# A minibinder for the helical face of FlgN

The surface that this binder covers on FlgN, a protein from Thermodesulfitimonas autotrophica, is built almost entirely from helices. Leucines and alanines form a long nonpolar stretch, with a tyrosine and phenylalanines toward one end and charged side chains along the margins.

Target sequence: MERCTRLIGLLEEESAVLKEIITVAEEEIEAFVNGDHARILKAAARQEELSGLLVNLEKERQVLQQQLEEELHLPKNCRLSDLPGALPVEFRGPLAELSQRLQKYASVLLLFQARLYFLIERALTVEETVARLLSRARLKNDYAVAPREVGLVNQSV

The starting minibinder, 74 residues long: MKRLKKRLAKLFKIVMDILESVDPDDILDVLREIVEDFKANGPDASELEEALDSGDIEAALEYLKEYFEKKAES

Structure prediction before any mutation:
């Protein structure tokens, strides 16, 4: 009974942290679209803080669920969707709803993480291309600025 | 930007752990969107798409886990 209540509380905390990470991921994606580097870094730092919270909550949930599985003589590492049938009736609905919520938030976050990876890779490619173009423009500009240097003025290298 | 990729890899691991603890059967639409993102951004999506076409959601999730772990090392 007490363990069931604590498990539900941990799952509610995990779902709340996941929802906040999704919000931060949306903010980071928007910052990439707008080229706002300061906001990208701020969102990334906030996501790292939230990930730390999530790691700790997940460790606590796993320990508590293992204790509950032992108490109820259940197989170890049951899925959350498989637990409700073994619990008192009042916990079955809340646990099933939280399991679906976690699946939903984790799935959405998986998509946003994939999109963030591609945005980061594109930004790195653009930075490399711009650096190469600026190096070439600098070489041509040096020739243009010094037209009196013999014979070299009229050639780009 | 390398630091940005590293922190995403840590989050992928946690997200995958959570997905393994719940029933993943309802995420096909999300995985199909990821396939479209792969195609739009250049990576070969054929292994991921084959897993989804056969209904093997766990194989698709394992492929994504391995893919992004490898990217974090680059």
């Amino acid at each position: 009974m007490e363990r069931c209540t604590r498990l539900i509380g941990l799952l509610e905390e995990e779902s709340a942290v996941l929802k906040e990470i999704i919000t931060v991921a949306e903010e980071e994606i928007e910052a990439f679209v707008n080229g706002d580097h300061a906001r990208i870094l701020k969102a990334a730092a906030r996501q790292e803080e939230l990930s730390g919270l999530l790691v700790n909550l997940e460790k606590e949930r796993q320990v508590l669920q293992q204790q509950l599985e032992e108490e109820l003589h259940l197989p170890k590492n049951c899925r959350l969707s498989d637990l409700p049938g073994a619990l008192p009736v009042e916990f079955r609905g809340p646990l099933a709803e939280l399991s679906q919520r976690l699946q939903k938030y984790a799935s959405v976050l998986l998509l946003f993480q994939a999109r963030l990876y591609f945005l980061i890779e594109r930004a790195l490619t653009v930075e490399e291309t711009v650096a190469r173009l600026l190096s070439r423009a600098r070489l041509k500009n040096d020739y243009a600025v010094a037209p009196r240097e013999v014979g070299l003025v009229n050639q780009s290298v | 930007m390398k630091r940005l990729k590293k922190r995403l890899a840590k989050l992928f691991k946690i997200v995958m752990d959570i997905l393994e603890s719940v029933d993943p059967d309802d995420i096909l639409d999300v995985l199909r969107e990821i396939v479209e993102d792969f195609k739009a951004n250049g990576p070969d999506a054929s292994e991921l798409e084959e897993a989804l076409d056969s209904g093997d959601i766990e194989a698709a999730l394992e492929y994504l886990k391995e893919y992004f772990e490898k990217k974090a090392e680059s």

The binder's first helix lays L8, L11, F12, V15 and I18 along this surface. Its second helix covers target S107, L111, R115 and F118, while F68 of its fourth helix meets target Y117. All structures and binding effects described here are computed, and none is measured. Each round makes one or more replacements in the current lead, the best design up to that point.

## Round 1: L64K

L64K, in the fourth helix, ranks lower than the starting design. The leucine only grazes target L110, and the lysine finds no lasting partner. With so little direct contact at stake, the cost may come from disturbing the binder's own packing.

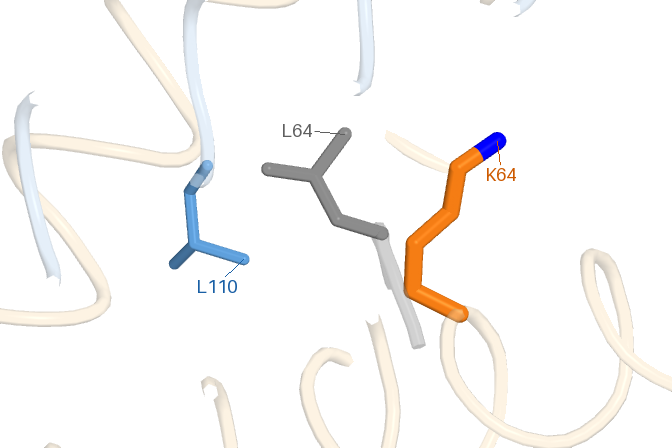
L64K beside target L110, with the old side chain in gray, the new one in orange and the target in blue. The close-ups each come from a single predicted structure, whose polar contacts are dashed; the text follows the consensus of the predictions, so the two can differ.

## Round 2: R7E/I18H/D26Y

The predicted effect of R7E/I18H/D26Y is strongly negative. Binder R7 has a salt bridge to target E28 and a hydrogen bond to Q47; glutamate loses both and brings a like charge close to target E48. Histidine at 18 trades packing against target L18 and L54 for hydrogen bonds to E14 and E58 and contact with L102. Binder Y26 stays peripheral. Charge repulsion and lost nonpolar packing are both plausible causes.

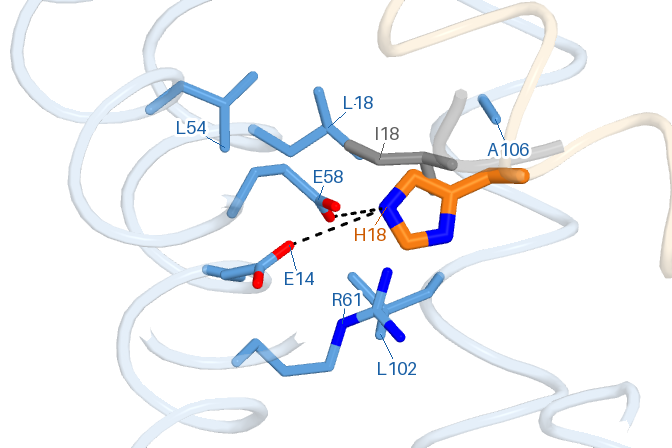
I18H among target E14, L18, L54, E58 and L102.

## Round 3: N41Y

N41Y leaves the ranking essentially unchanged and is not kept. At this end of the second helix, asparagine and tyrosine both rest against target F118, so the aromatic ring appears to add little.

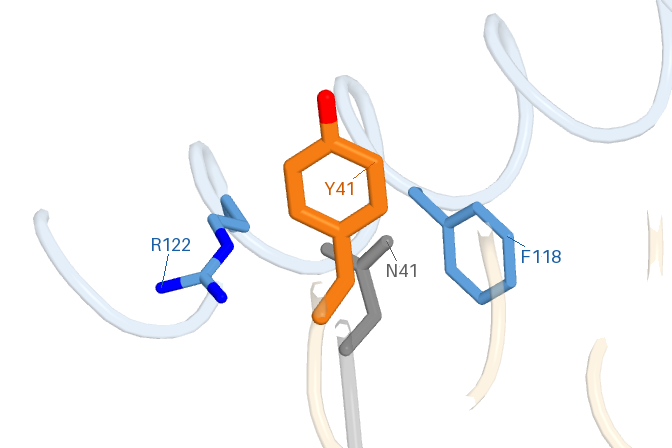
N41Y next to target F118 and R122.

## Round 4: M1K/L19Y/P24T

M1K/L19Y/P24T underperforms in silico. Lysine at the binder's N-terminus gives up methionine's packing against target I120 and L124. Tyrosine at 19 keeps target A106 and adds S107 and L110, while position 24 remains marginal. The lost terminal packing may outweigh the tyrosine's gains, although the replacements are not tested separately.

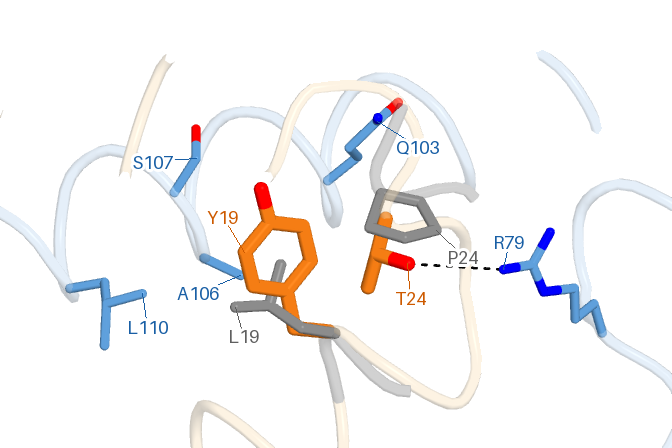
L19Y and P24T with target R79, Q103, A106, S107 and L110.

## Round 5: M1S/F12Y/D26Y

With M1S/F12Y/D26Y, the design ranks about level with the current lead, which stays in place. Binder S1 keeps target L124 but loses I120, and binder Y12 keeps target L110 but loses Q113. Tyrosine at 26 settles against target Q103. Small gains and losses may cancel, and D26Y alone now seems unlikely to explain round 2.

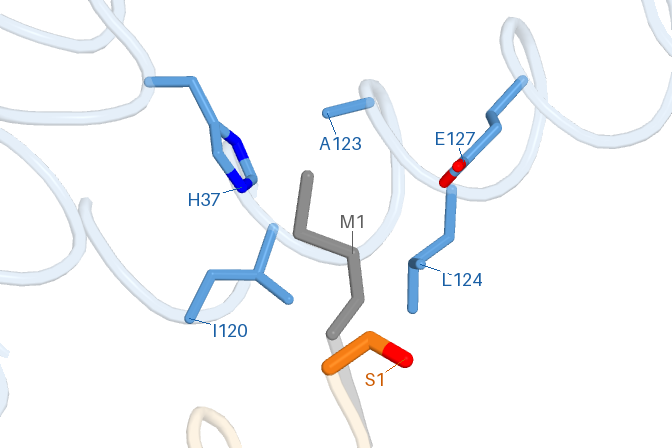
M1S near target H37, I120, A123, L124 and E127.

## Round 6: I18Q/S21D/P24L

I18Q/S21D/P24L ranks far lower. In the current lead, binder I18 lies against target L18 and L54, and binder S21 shares a backbone hydrogen bond with target L80. The variant cannot be placed reliably on the target, so its contacts are unknown. A polar side chain at 18 is a possible cause, as in round 2.

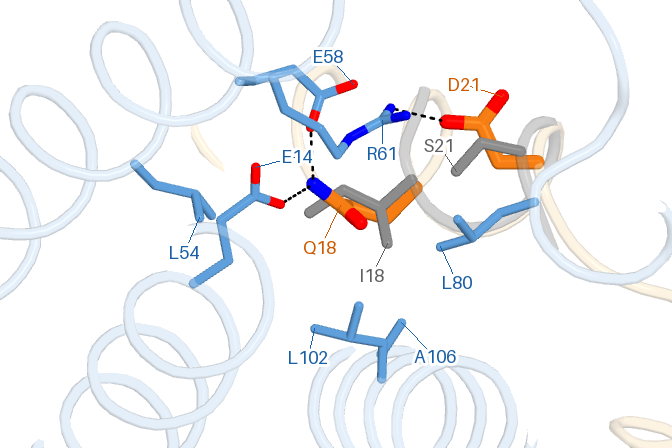
S21D and I18Q with target E14, L54, E58, R61 and L80.

## Round 7: L8F/E33R

For L8F/E33R, the predicted effect is negative. Phenylalanine retains the leucine's contacts with target L116 and Y117 and adds Q113 and I120. In the second helix, arginine loses the salt bridge from binder E33 to target R115 and most of the contact with L111. Placing a positive charge near that target arginine may cost more than the larger ring returns.

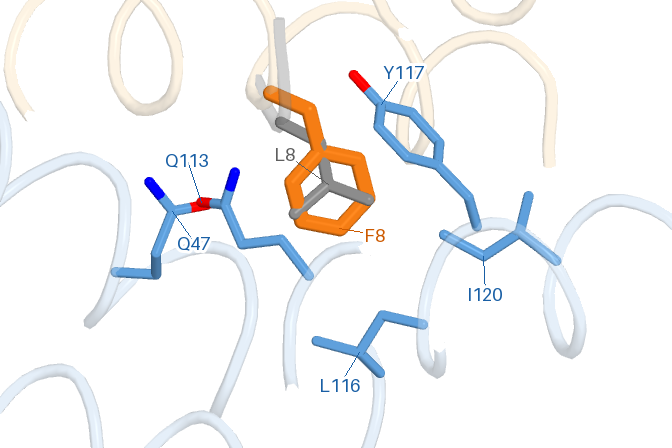
L8F among target Q47, Q113, L116, Y117 and I120.

## Round 8: F12V/V22W

F12V/V22W ranks below the current lead. Valine at 12 keeps target Q113 but no longer reaches L110. In the loop after the first helix, tryptophan at 22 extends contact from target Q103 to L80 and L102. Either the valine is too small or the tryptophan fits awkwardly, perhaps both; the contacts do not settle it.

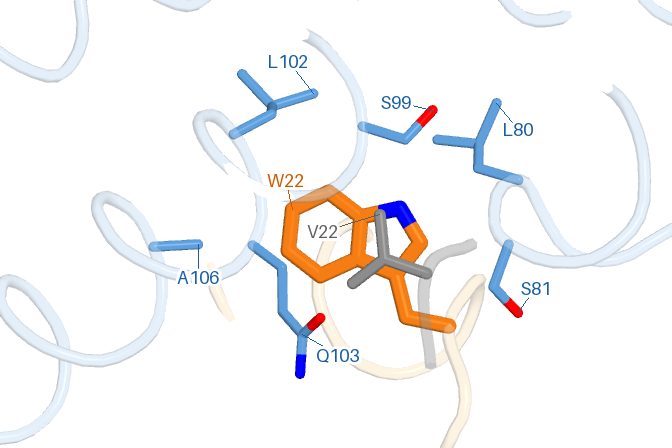
V22W beside target L80, S99, L102 and Q103.

## Round 9: F12I/V22F

F12I/V22F outperforms the starting design in silico and becomes the current lead. Isoleucine at 12, like valine, touches target Q113 and gives up L110. Phenylalanine at 22 lies against target L80, S99, L102 and Q103.

Losing the L110 contact is thus unlikely to explain round 8 by itself. Phenylalanine may suit this site better than the bulkier tryptophan, or isoleucine may fill space that valine leaves empty.

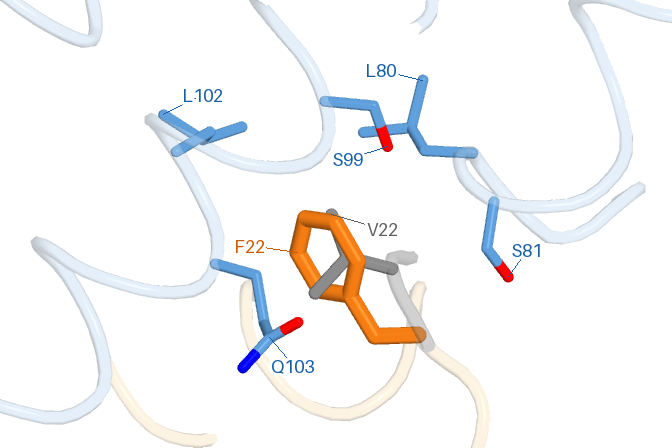
V22F with target L80, S81, S99, L102 and Q103.

## Round 10: I18F/D23K/K71R

The predicted effect of I18F/D23K/K71R is positive, and all three replacements are carried forward. Isoleucine at 18 by now touches target L54, E58 and L102; phenylalanine keeps these and adds E14, L18 and A106. Binder K23 loses the aspartate's salt bridge to target R79 but stays in contact with it. Binder R71 adds a hydrogen bond involving the backbone with target Y117 and a salt bridge to E121. Fuller packing and the new charge pair could both contribute.

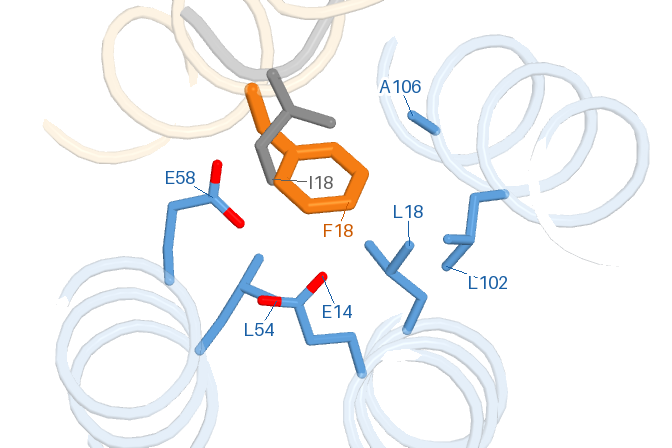
I18F among target E14, L18, L54, E58, L102 and A106.

## Round 11: F68L/R71K

F68L/R71K underperforms the new lead by a wide margin in silico. Both fourth-helix positions still touch target Y117, and leucine even gains a backbone hydrogen bond there. However, the leucine no longer reaches target A114, and the lysine loses the hydrogen bond to Y117 and the salt bridge to E121. This patch seems to prefer the aromatic ring, the arginine or both.

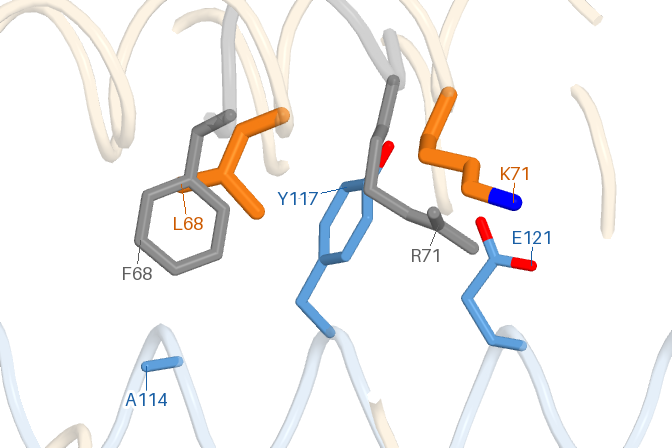
R71K and F68L beside target A114, Y117 and E121.

## Round 12: V15M/F18I/D25H

V15M/F18I/D25H ranks much lower than the current lead. Methionine at 15 adds target L18 and L110, while isoleucine at 18 gives up target E14, L18 and L54. Histidine at 25 loses the aspartate's hydrogen bonds to target Q100 and Q103. The result fits a preference for phenylalanine at 18, though the other replacements may share the cost.

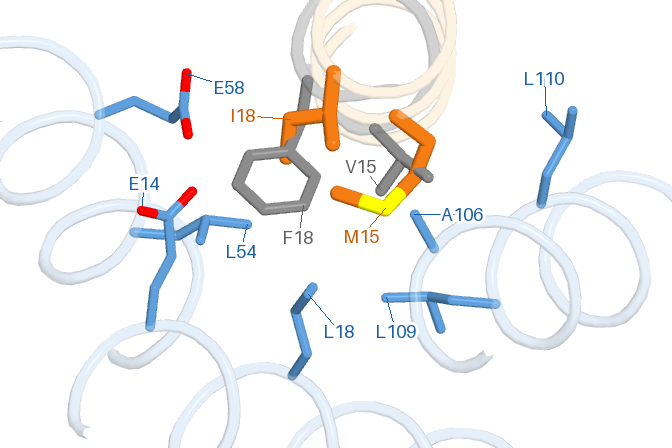
F18I and V15M with target L18, L54, A106, L109 and L110.

## Round 13: I34A

On its own, I34A has a large negative predicted effect. The isoleucine reaches from the second helix to target L110 and L111, whereas alanine only brushes L111. Trimming the side chain to a methyl group probably leaves a gap between nonpolar surfaces.

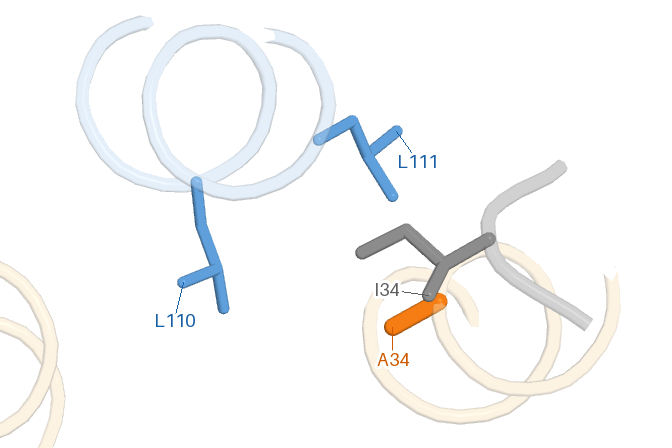
I34A opposite target L110 and L111.

## Round 14: M1W

M1W ranks lower than the current lead. Tryptophan keeps the methionine's contacts with target F32, A123, L124 and E127 and adds H37 and I40. These contacts do not explain the decline: touching more of the target does not guarantee a better prediction.

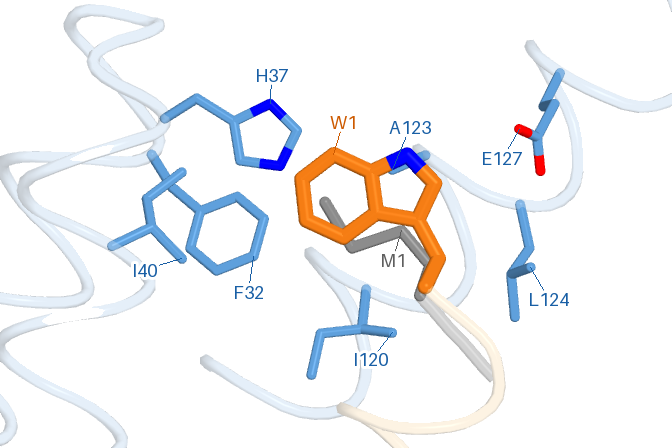
M1W among target F32, H37, I40, A123, L124 and E127.

## Round 15: D26F

In silico, D26F underperforms sharply. In the current lead, binder D26 makes backbone hydrogen bonds with target Q103 and K104. Phenylalanine exchanges them for packing against Q100 and Q103, and neighboring binder D25 loses its own bond to Q103. Tyrosine appears tolerated here in round 5, but that earlier lead lacks the D26 bonds, so the penalty may depend on a polar network that forms later.

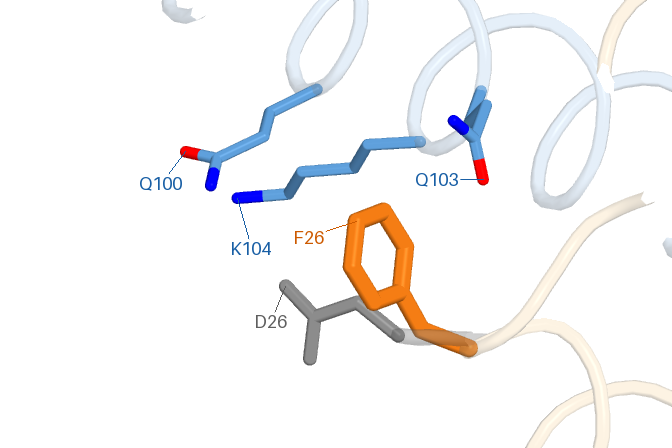
D26F near target Q100, Q103 and K104.

## Round 16: V30N/N41E

V30N/N41E has a negative predicted effect. Valine at 30 contacts target S107, V108 and L111; asparagine hydrogen-bonds to S107 but leaves the nonpolar pair. Glutamate at 41 stays against target F118 and turns a hydrogen bond with R122 into a salt bridge. The new polar interactions apparently fail to repay the lost packing.

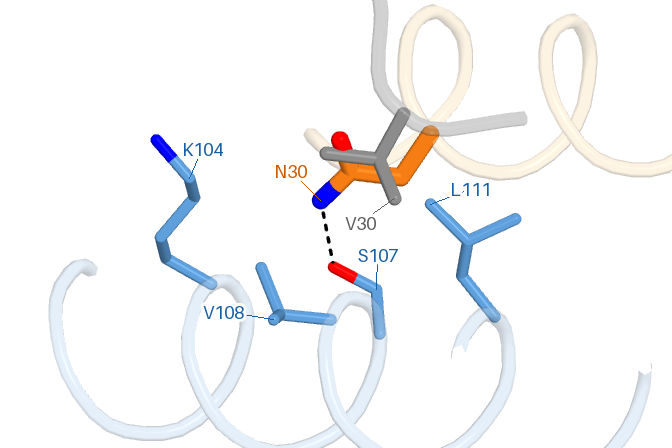
V30N beside target K104, S107, V108 and L111.

## Round 17: D37E

D37E ranks higher and is kept in the current lead. Both acids form a salt bridge with target R115, but glutamate, longer by a methylene group, also reaches F118. That added reach plausibly helps, although contacts shift elsewhere too: binder K23 gains a salt bridge to target D82, while binder F18 loses target E14 and L54.

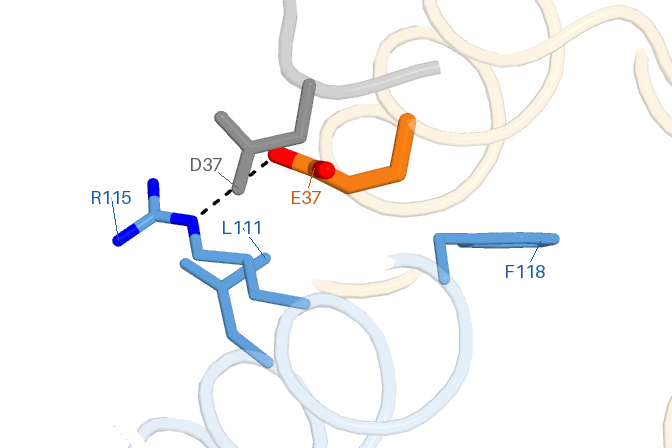
D37E with target L111, R115 and F118.

## The final design: F12I/I18F/V22F/D23K/D37E/K71R

The lead from round 17 is the best design overall. It ranks far above the starting design, and its interface is predicted with confidence.

Final sequence: MKRLKKRLAKLIKIVMDFLESFKPDDILDVLREIVEEFKANGPDASELEEALDSGDIEAALEYLKEYFEKRAES

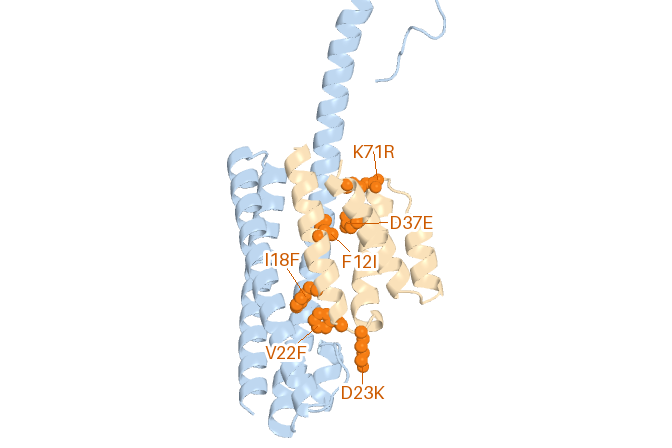
The final complex, with the target in pale blue, the binder in pale orange and the side chains that differ from the start as orange spheres.

## What FlgN asks of a binder

The predictions favor a continuous nonpolar face on the binder's first helix, through L8, L11, I12, V15 and L19. Phenylalanines at 18 and 22 extend it over target L18, L80, L102 and A106, though each enters alongside other replacements. On the second helix, the clearest evidence supports a substantial aliphatic side chain at 34, against target L110 and L111, and glutamate at 37, against target R115 and F118.

Less directly, the predictions favor keeping binder R7 near target E48, an acid at 33, valine at 30, and binder F68 and R71 against target Y117. Aspartate at 26 is preferred to phenylalanine once its hydrogen bonds are in place.

They disfavor combinations that put polar residues at binder positions 18 or 30 or reverse the charge at 7 or 33, as well as alanine at 34 and lysine at 64. Bulk alone brings no predicted gain at the binder's edges, where tyrosine at 41 is neutral and tryptophan at 1 ranks lower.